# Designing a minibinder for a glycine-containing loop of an AsnC family regulator

A glycine flanked by two lysines marks this site, in a loop that leads into a helix. With no side chain of its own, it leaves the backbone open to approach. The target is an AsnC family transcriptional regulator from a Nitrososphaeraceae archaeon, and the binder is a helical protein of 88 residues.

Target sequence: MDETDIKILKMILRDARLSYRNIAAQIGVSPPTVLSRINKLQDHRIIKSYSAIVDHEKLGYDLTAIIEVTAHKGKIAEVERAISEFPNVCAVYDITGLTDMIIVAKFRNHRELSNFVKRDLALPAIERTNSHIVLITVKEDFRFL

Starting binder: SEKKELKRLAKKVKKMQKQLKDAIEYAEENGGDEDDKFILEYKKVKIKKLKGLVDNPTGISVEELRQSIDKLADDLDAYVEELKEKLQ

Predicted starting complex, target first:
Amino acid sequence: MDETDIKILKMILRDARLSYRNIAAQIGVSPPTVLSRINKLQDHRIIKSYSAIVDHEKLGYDLTAIIEVTAHKGKIAEVERAISEFPNVCAVYDITGLTDMIIVAKFRNHRELSNFVKRDLALPAIERTNSHIVLITVKEDFRFL
Amino acid sequence: SEKKELKRLAKKVKKMQKQLKDAIEYAEENGGDEDDKFILEYKKVKIKKLKGLVDNPTGISVEELRQSIDKLADDLDAYVEELKEKLQ
């Protein structure tokens, strides 16, 4: 991956609707070069997908929780896979320390959070959970390079 | 001393890597399925990351690193025991 690839990625991260011609003009290469580089970046899974980023609060998901989960010994991977299947779970991180994983999940209200913790996370393989309700999302943006 | 504790943790990680290698071989020889192989490979990646942190502990306390390694060792022990019972 070279400097041209980085320039293309930076532009796409800001606006993925930019045409290959506009990208090419901006960075000083030919449109076929931009097309070829983007195809390689997709083939190597450096560009994983193209999608919209939405404001979930404006969609009625008023509550974000950060949940610490501890699995019973030997069950960490099983729990992580199970939790990863929930559509409202935006991230699952396997971390260092005494806690096995941290998850980020979004809910419409406190009742949905309570049901998730009391029902969906009531797996035999889960030892304990500790939920942190987000008061303010100061920044949530993974588009860096 | 933290230097002595890091040496102890490095030895423990080495021991876990051998245990994992032995578990992978056991699963291959005794009919482990694709799920068993996936989980063992997942644990291999975690142990490798912890080894890197033991070798260069910038950004993590030695106590947190100890907790992480002890936790993964216990998880590995429990998983291997269950795997051997399953494949008996």

All structures and binding effects here are computed, and none has been tested by experiment.

That glycine is the target's Gly74, in the loop from His72 to Lys75. Binder helix 3 runs along this loop and a second one, Ile95 to Thr99. Binder helix 2 faces the target helix bearing Ala77, Glu80 and Arg81, and also reaches the target's Asp94. Each step applies mutations to the working design, the best so far.

## Helix 3 and the Gly74 loop

Against the working design, here the starting binder, Y26L+F38E+Q67K+D75N is predicted to lose heavily on binding. Beforehand, binder Phe38 rests against target Arg81, Gln67 against target Gly97 and Leu98, and Asp75 hydrogen-bonds to the backbone of target Gly74 and Lys75. Tyr26 has no lasting contact. The mutant cannot be placed reliably on the target, and the blame cannot be divided among its mutations.

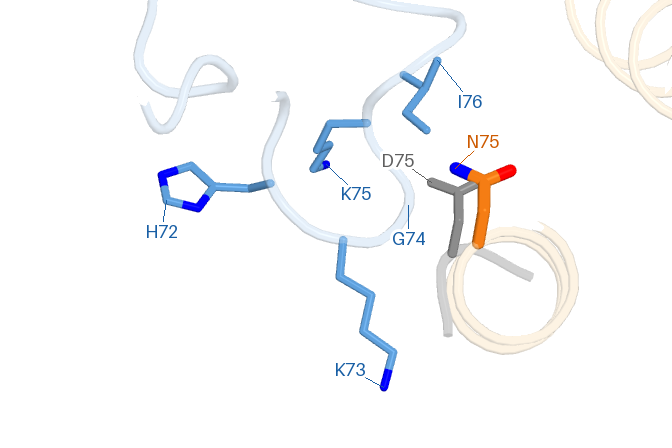
D75N beside target residues His72 to Ile76, with the old side chain in gray, the new one in orange and the target in blue. Here and below, any dashes link polar atoms that lie close in one sampled model; the text goes by what most predictions agree on, which may be fewer bonds.

Next comes D75E alone, and the resulting binder is predicted to be looser than the working design. Again no convincing complex forms. Glutamate keeps the charge but adds a methylene, so reach probably matters. A short aspartate seems well placed to accept hydrogen bonds from the backbone NH groups just before the target's helix.

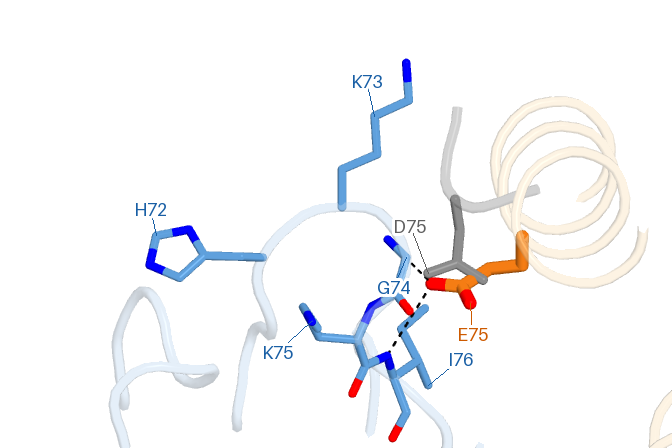
D75E beside the target loop around Gly74 and Lys75.

I expect Y42L+E64Q+D75E+A78M to weaken binding greatly. In the working design, binder Tyr42 lies against target Ala77 and hydrogen-bonds to Glu80, binder Glu64 hydrogen-bonds to target Thr96, and binder Ala78 touches target Lys73. The mutant's position is too uncertain to read new contacts. D75E is harmful by itself, and the other mutations may add to the damage.

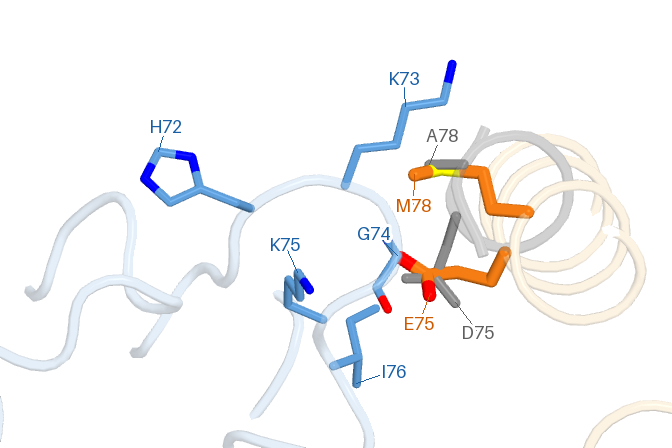
D75E and A78M near target Lys73, Gly74 and Lys75.

## Helix 1, behind the interface

Compared with the working design, M16A is predicted to win on binding. Neither methionine nor alanine at this helix 1 position holds a contact with the target, although binder Lys71 now packs against target Ile76. Alanine favors helices and might let the bundle settle differently, but any such effect is indirect. M16A is carried forward.

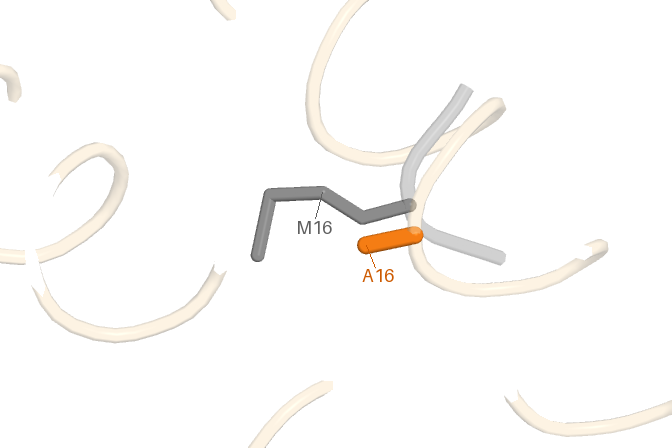
M16A, with no target residue close enough to draw.

## Helix 2 and the surface around Ala77 and Arg81

With Y42H+K43Y, the modeled binder is tighter than the working design. Binder His42 keeps tyrosine's contact with target Ala77 and its hydrogen bond to Glu80, but no longer packs against Glu80. Where binder Lys43 had no stable contact, Tyr43 grazes target Gly74. A ring may cover that exposed backbone usefully, though either mutation could supply the gain. Both join the working design.

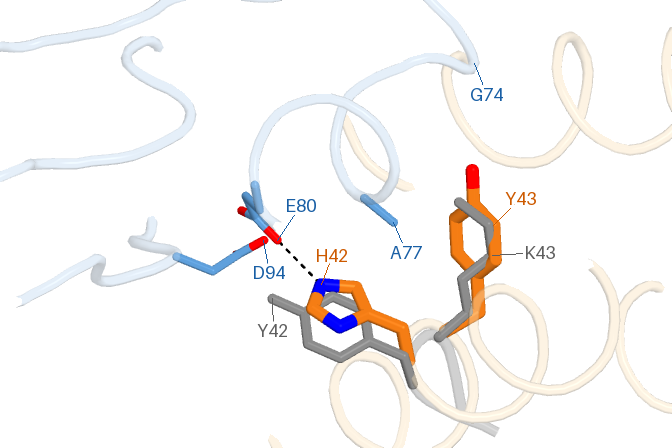
Y42H and K43Y with target Gly74, Ala77, Glu80 and Asp94.

My expectation is that F38Y+I69V leaves binding about unchanged. Binder Tyr38 lies against target Arg81 as phenylalanine does, a common pairing of an aromatic ring with arginine. Position 69 in helix 3 stays out of contact with either side chain. Binder Tyr79 gains a contact with target Gly74, to no evident benefit, and neither mutation is kept.

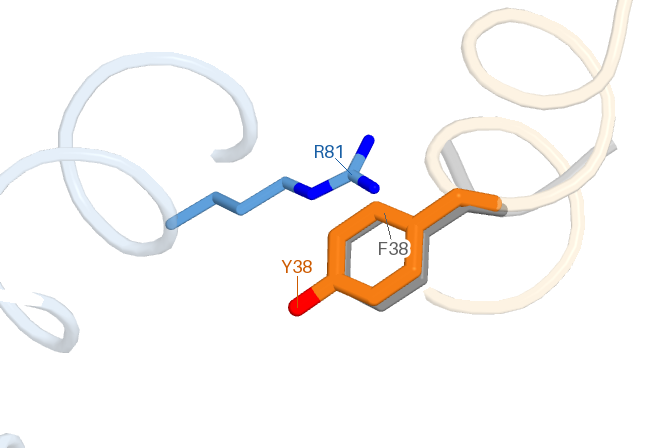
F38Y next to target Arg81.

F38Y alone is predicted to tie with the working design. Both rings pack against target Arg81, and the added hydroxyl finds no steady partner on the target. The ring itself seems to do the work, and Phe38 stays for now.

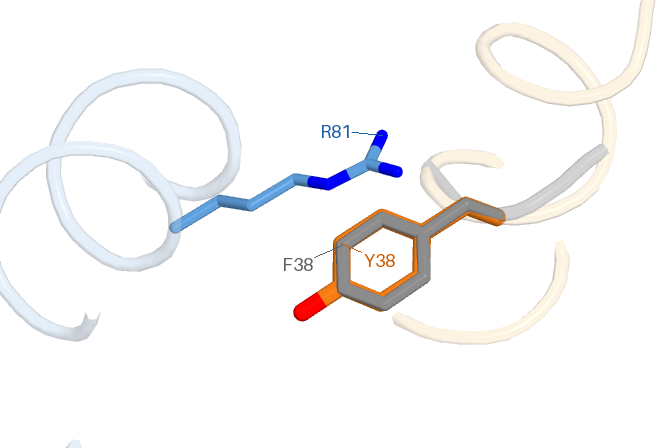
F38Y and the target's Arg81.

The mutation under evaluation next is K49R, and the computed binder is about as tight as the working design. It preserves a positive charge on helix 2, where neither side chain engages the target consistently. Lys49 remains.

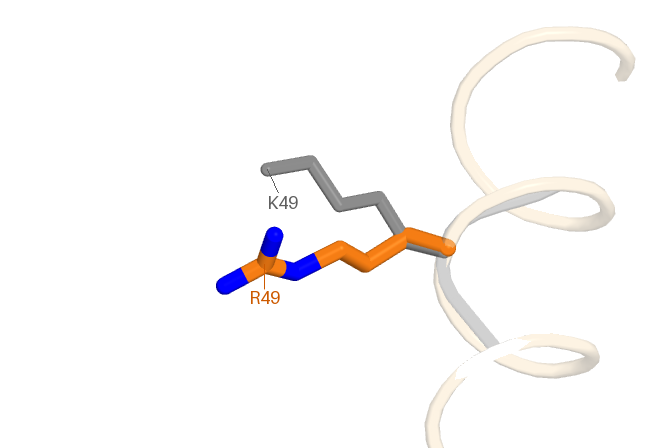
K49R, with no target residue within drawing range.

I expect I39T+H42Y+Y43F+L53Q to weaken binding severely. The binder adopts a different pose. Its Ile39 and His42 had covered target Ala77, whereas Thr39 now packs against and hydrogen-bonds to target His110, and Tyr42 lies against target Leu63 and Ile133. Binder positions 43 and 53 lose their faint contacts with target Gly74 and Thr96. Placing polar residues at the hydrophobic positions 39 and 53 may undermine the original fit, though neither is tested separately. The set is dropped.

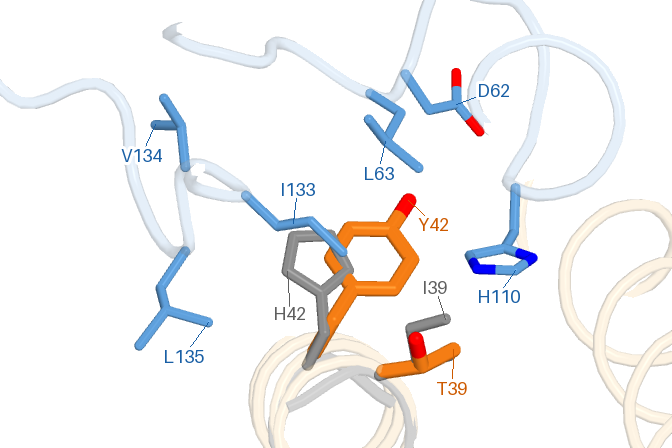
H42Y and I39T, with the old binder laid onto the new pose, near target Leu63, His110 and Ile133.

Against the working design, L53G is predicted to lose on binding. Binder Leu53 only brushes target Thr96, and glycine loses even that. So light a contact hardly explains the result. Leucine may also support the binder's own packing beside the interface, which glycine cannot do. Leu53 stays.

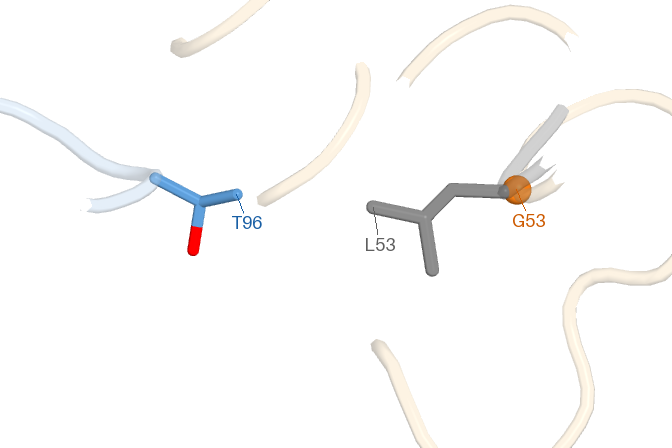
L53G near target Thr96.

With F38Y+I39V+L40F+D70N, the resulting binder is predicted to be tighter than the working design. Binder Tyr38 still meets target Arg81, and the smaller Val39 still covers target Ala77. Positions 40 in helix 2 and 70 in helix 3 have no lasting target contact before or after. The contacts do not explain the gain, and since F38Y alone ties, the other mutations or their combination probably matter. All four are carried forward. In this design, binder His42 still touches target Ala77 but lacks the hydrogen bond to Glu80.

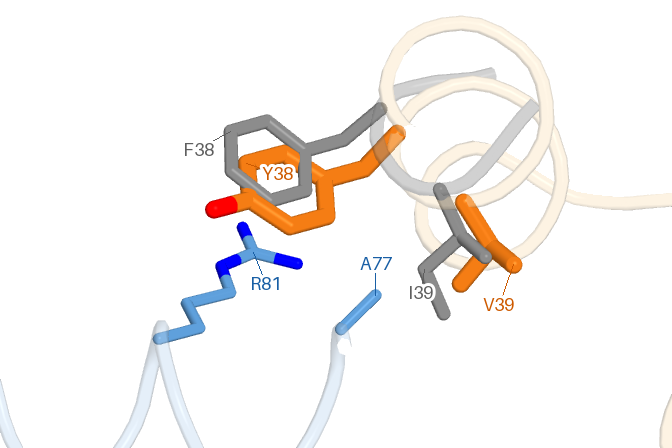
F38Y and I39V facing target Ala77 and Arg81.

## Helices 2 and 3 across the two loops

My expectation is that H42D+Q67L+A78E+Y79L weakens binding sharply. Binder Asp42 loses target Ala77, Leu67 keeps target Leu98 but not Gly97, and Leu79 loses a slight touch on target Gly74. Binder Glu78 trades target Lys73 for Gly74 and a salt bridge with Lys75.

Helix 3 gains other contacts too: Glu64 reaches target Gly97, and Asp75 bonds to the backbone of target Ile76 and Ala77. On helix 2, however, Asp35 and Tyr38 let go of target Arg81, and Val39 leaves Ala77. Perhaps Asp42 is repelled by the target's Glu80 and Asp94. Gains on one helix apparently cannot repay losses on the other, and the set is discarded.

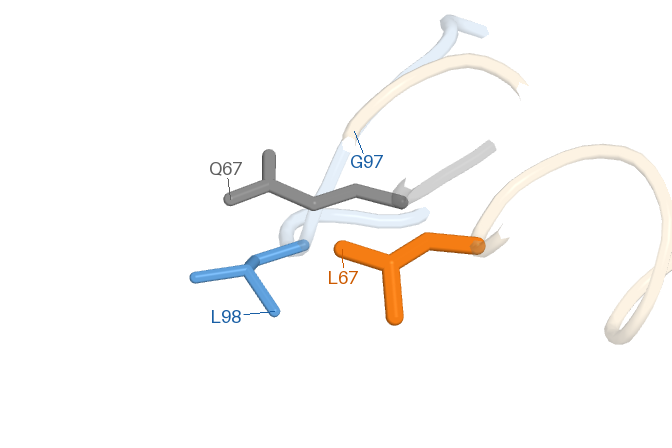
Q67L beside target Gly97 and Leu98.

Relative to the working design, Y38D+K46H+K71T+D75E is predicted to lose by a wide margin. No dependable complex emerges. The set removes the ring against target Arg81, the lysine paired with target Asp94, and the aspartate at the Gly74 loop. It also removes binder Lys71, which hydrogen-bonds to the backbone of target Ile95, Gly97 and Thr99 and forms a salt bridge with Asp100. Threonine is uncharged and presumably too short for that job, but the individual costs cannot be separated.

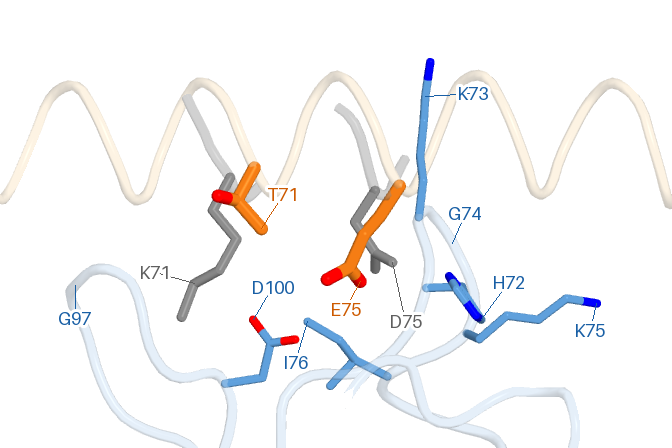
D75E and K71T with target Gly74, Lys75, Gly97 and Asp100.

## Positions away from the contact surface

Now Y26F is evaluated, and the modeled binder is about as tight as the working design. Neither ring at this helix 1 position makes steady contact with the target, so the hydroxyl appears dispensable for predicted binding. Tyr26 is retained.

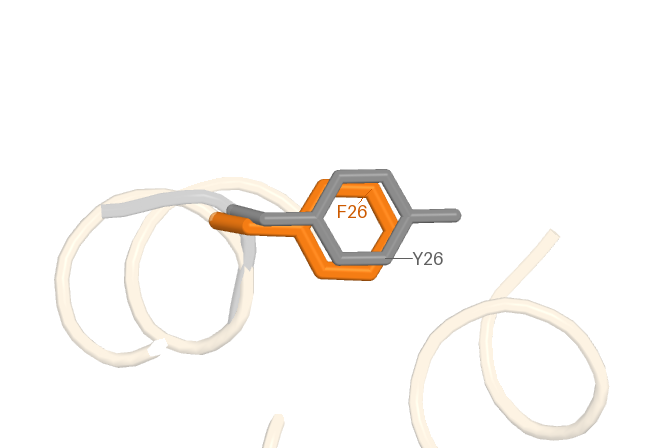
Y26F, with no target residue near enough to show.

I expect A10G to leave binding essentially unchanged. Binder position 10, also in helix 1, is out of contact either way. Glycine generally destabilizes helices, but here it carries no clear cost in computed binding. Ala10 stays.

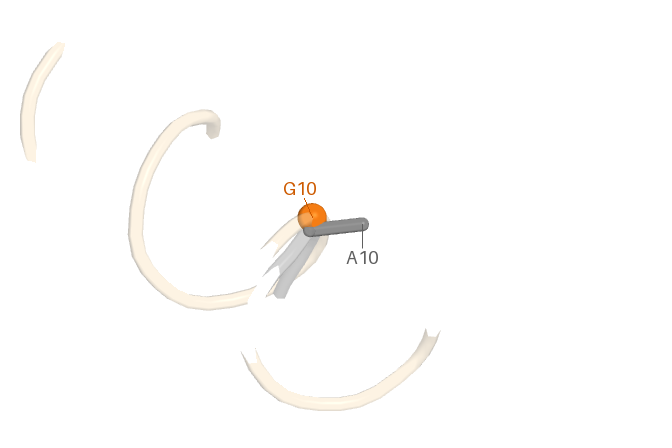
A10G, with no target residue in drawing range.

Against the working design, V13I+K49R is a predicted tie. These conservative mutations, in binder helices 1 and 2 respectively, neither make nor break a lasting target contact. Neither is adopted.

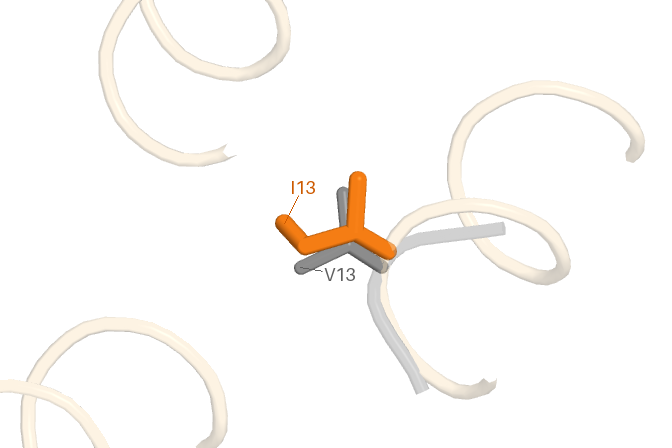
V13I, with no target residue close enough to appear.

## The Gly74 and Gly97 loops and nearby Asp94

With S68T+D75Q, the computed binder is far looser than the working design. Binder Thr68 preserves serine's packing on target Thr96 and its bond to the Gly97 backbone. Binder Gln75 still bonds to the backbone of target Gly74 and Lys75 and touches Ile76, but now packs against Lys73 in place of Gly74.

Nearby, binder Gln67 loses target Gly97, and binder Lys71 loses both target Ile76 and its bond to Ile95, while binder Tyr38 picks up target Ala77. The longer, neutral glutamine may displace helix 3, consistent with the D75E result, though threonine's extra methyl could contribute. The pair is rejected.

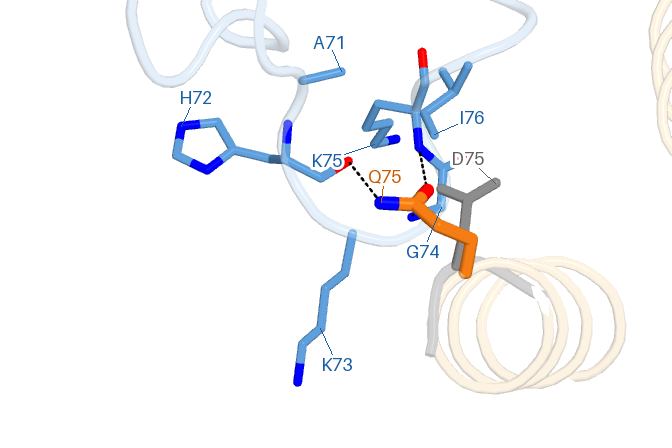
D75Q beside target Lys73, Gly74, Lys75 and Ile76.

My expectation is that H42Y leaves binding about the same. Binder His42 touches only target Ala77, while tyrosine also packs against target Ile76 and Asp94 and hydrogen-bonds to Asp94. More contacts need not improve predicted binding. The tie hints that Tyr43 contributed to the earlier gain from Y42H+K43Y, although the surrounding sequence has since changed. His42 stays.

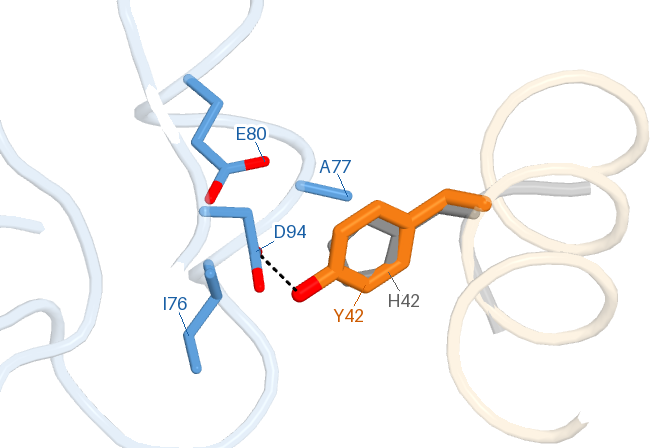
H42Y among target Ile76, Ala77, Glu80 and Asp94.

## The whole interface

The best design carries M16A+F38Y+I39V+L40F+Y42H+K43Y+D70N. It is predicted to bind far better than the starting binder, and its interface is modeled with confidence.

Final binder: SEKKELKRLAKKVKKAQKQLKDAIEYAEENGGDEDDKYVFEHYKVKIKKLKGLVDNPTGISVEELRQSINKLADDLDAYVEELKEKLQ

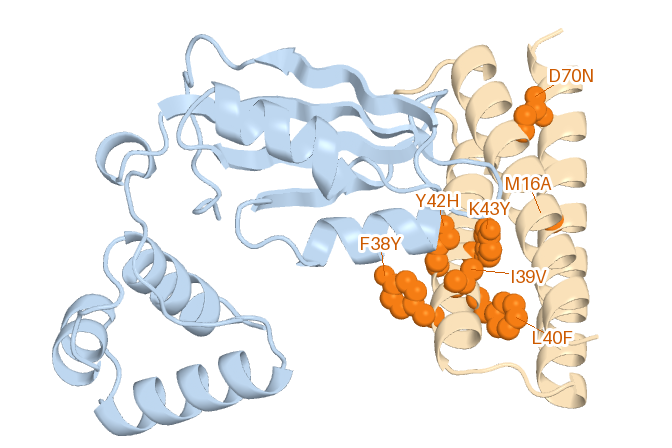
The whole final complex, with the target in pale blue, the binder in pale orange and the side chains that differ from the start as orange spheres.

The predictions favor a helix 3 that engages the backbone of both target loops. Binder position 75 needs a short, acidic side chain: every variant replacing the aspartate fares worse, although only glutamate is tested alone. Binder Lys71 supplies a long, positive side chain for the second loop and target Asp100. Around it, binder Ile60, Glu64, Gln67 and Ser68 cover target Thr96 to Leu98. Binder Asp74 and Ala78 meet target Lys73, and Glu82 pairs with target Lys75. These supporting roles rest mainly on modeled contacts.

On helix 2, the predictions favor phenylalanine or tyrosine at 38 against target Arg81, isoleucine or valine at 39 over target Ala77, and histidine or tyrosine at 42. Binder Asp35 and Lys46 complement the target's Arg81 and Asp94. Tyr43 and the noncontacting Ala16, Phe40 and Asn70 are worth keeping, though only Ala16 shows a benefit in isolation.

The models argue against lengthening the side chain at 75 or stripping away Leu53. With less certainty, they also disfavor acids at 38 or 42, a polar residue at 39, and any set of mutations that gains contacts on one helix while releasing the other.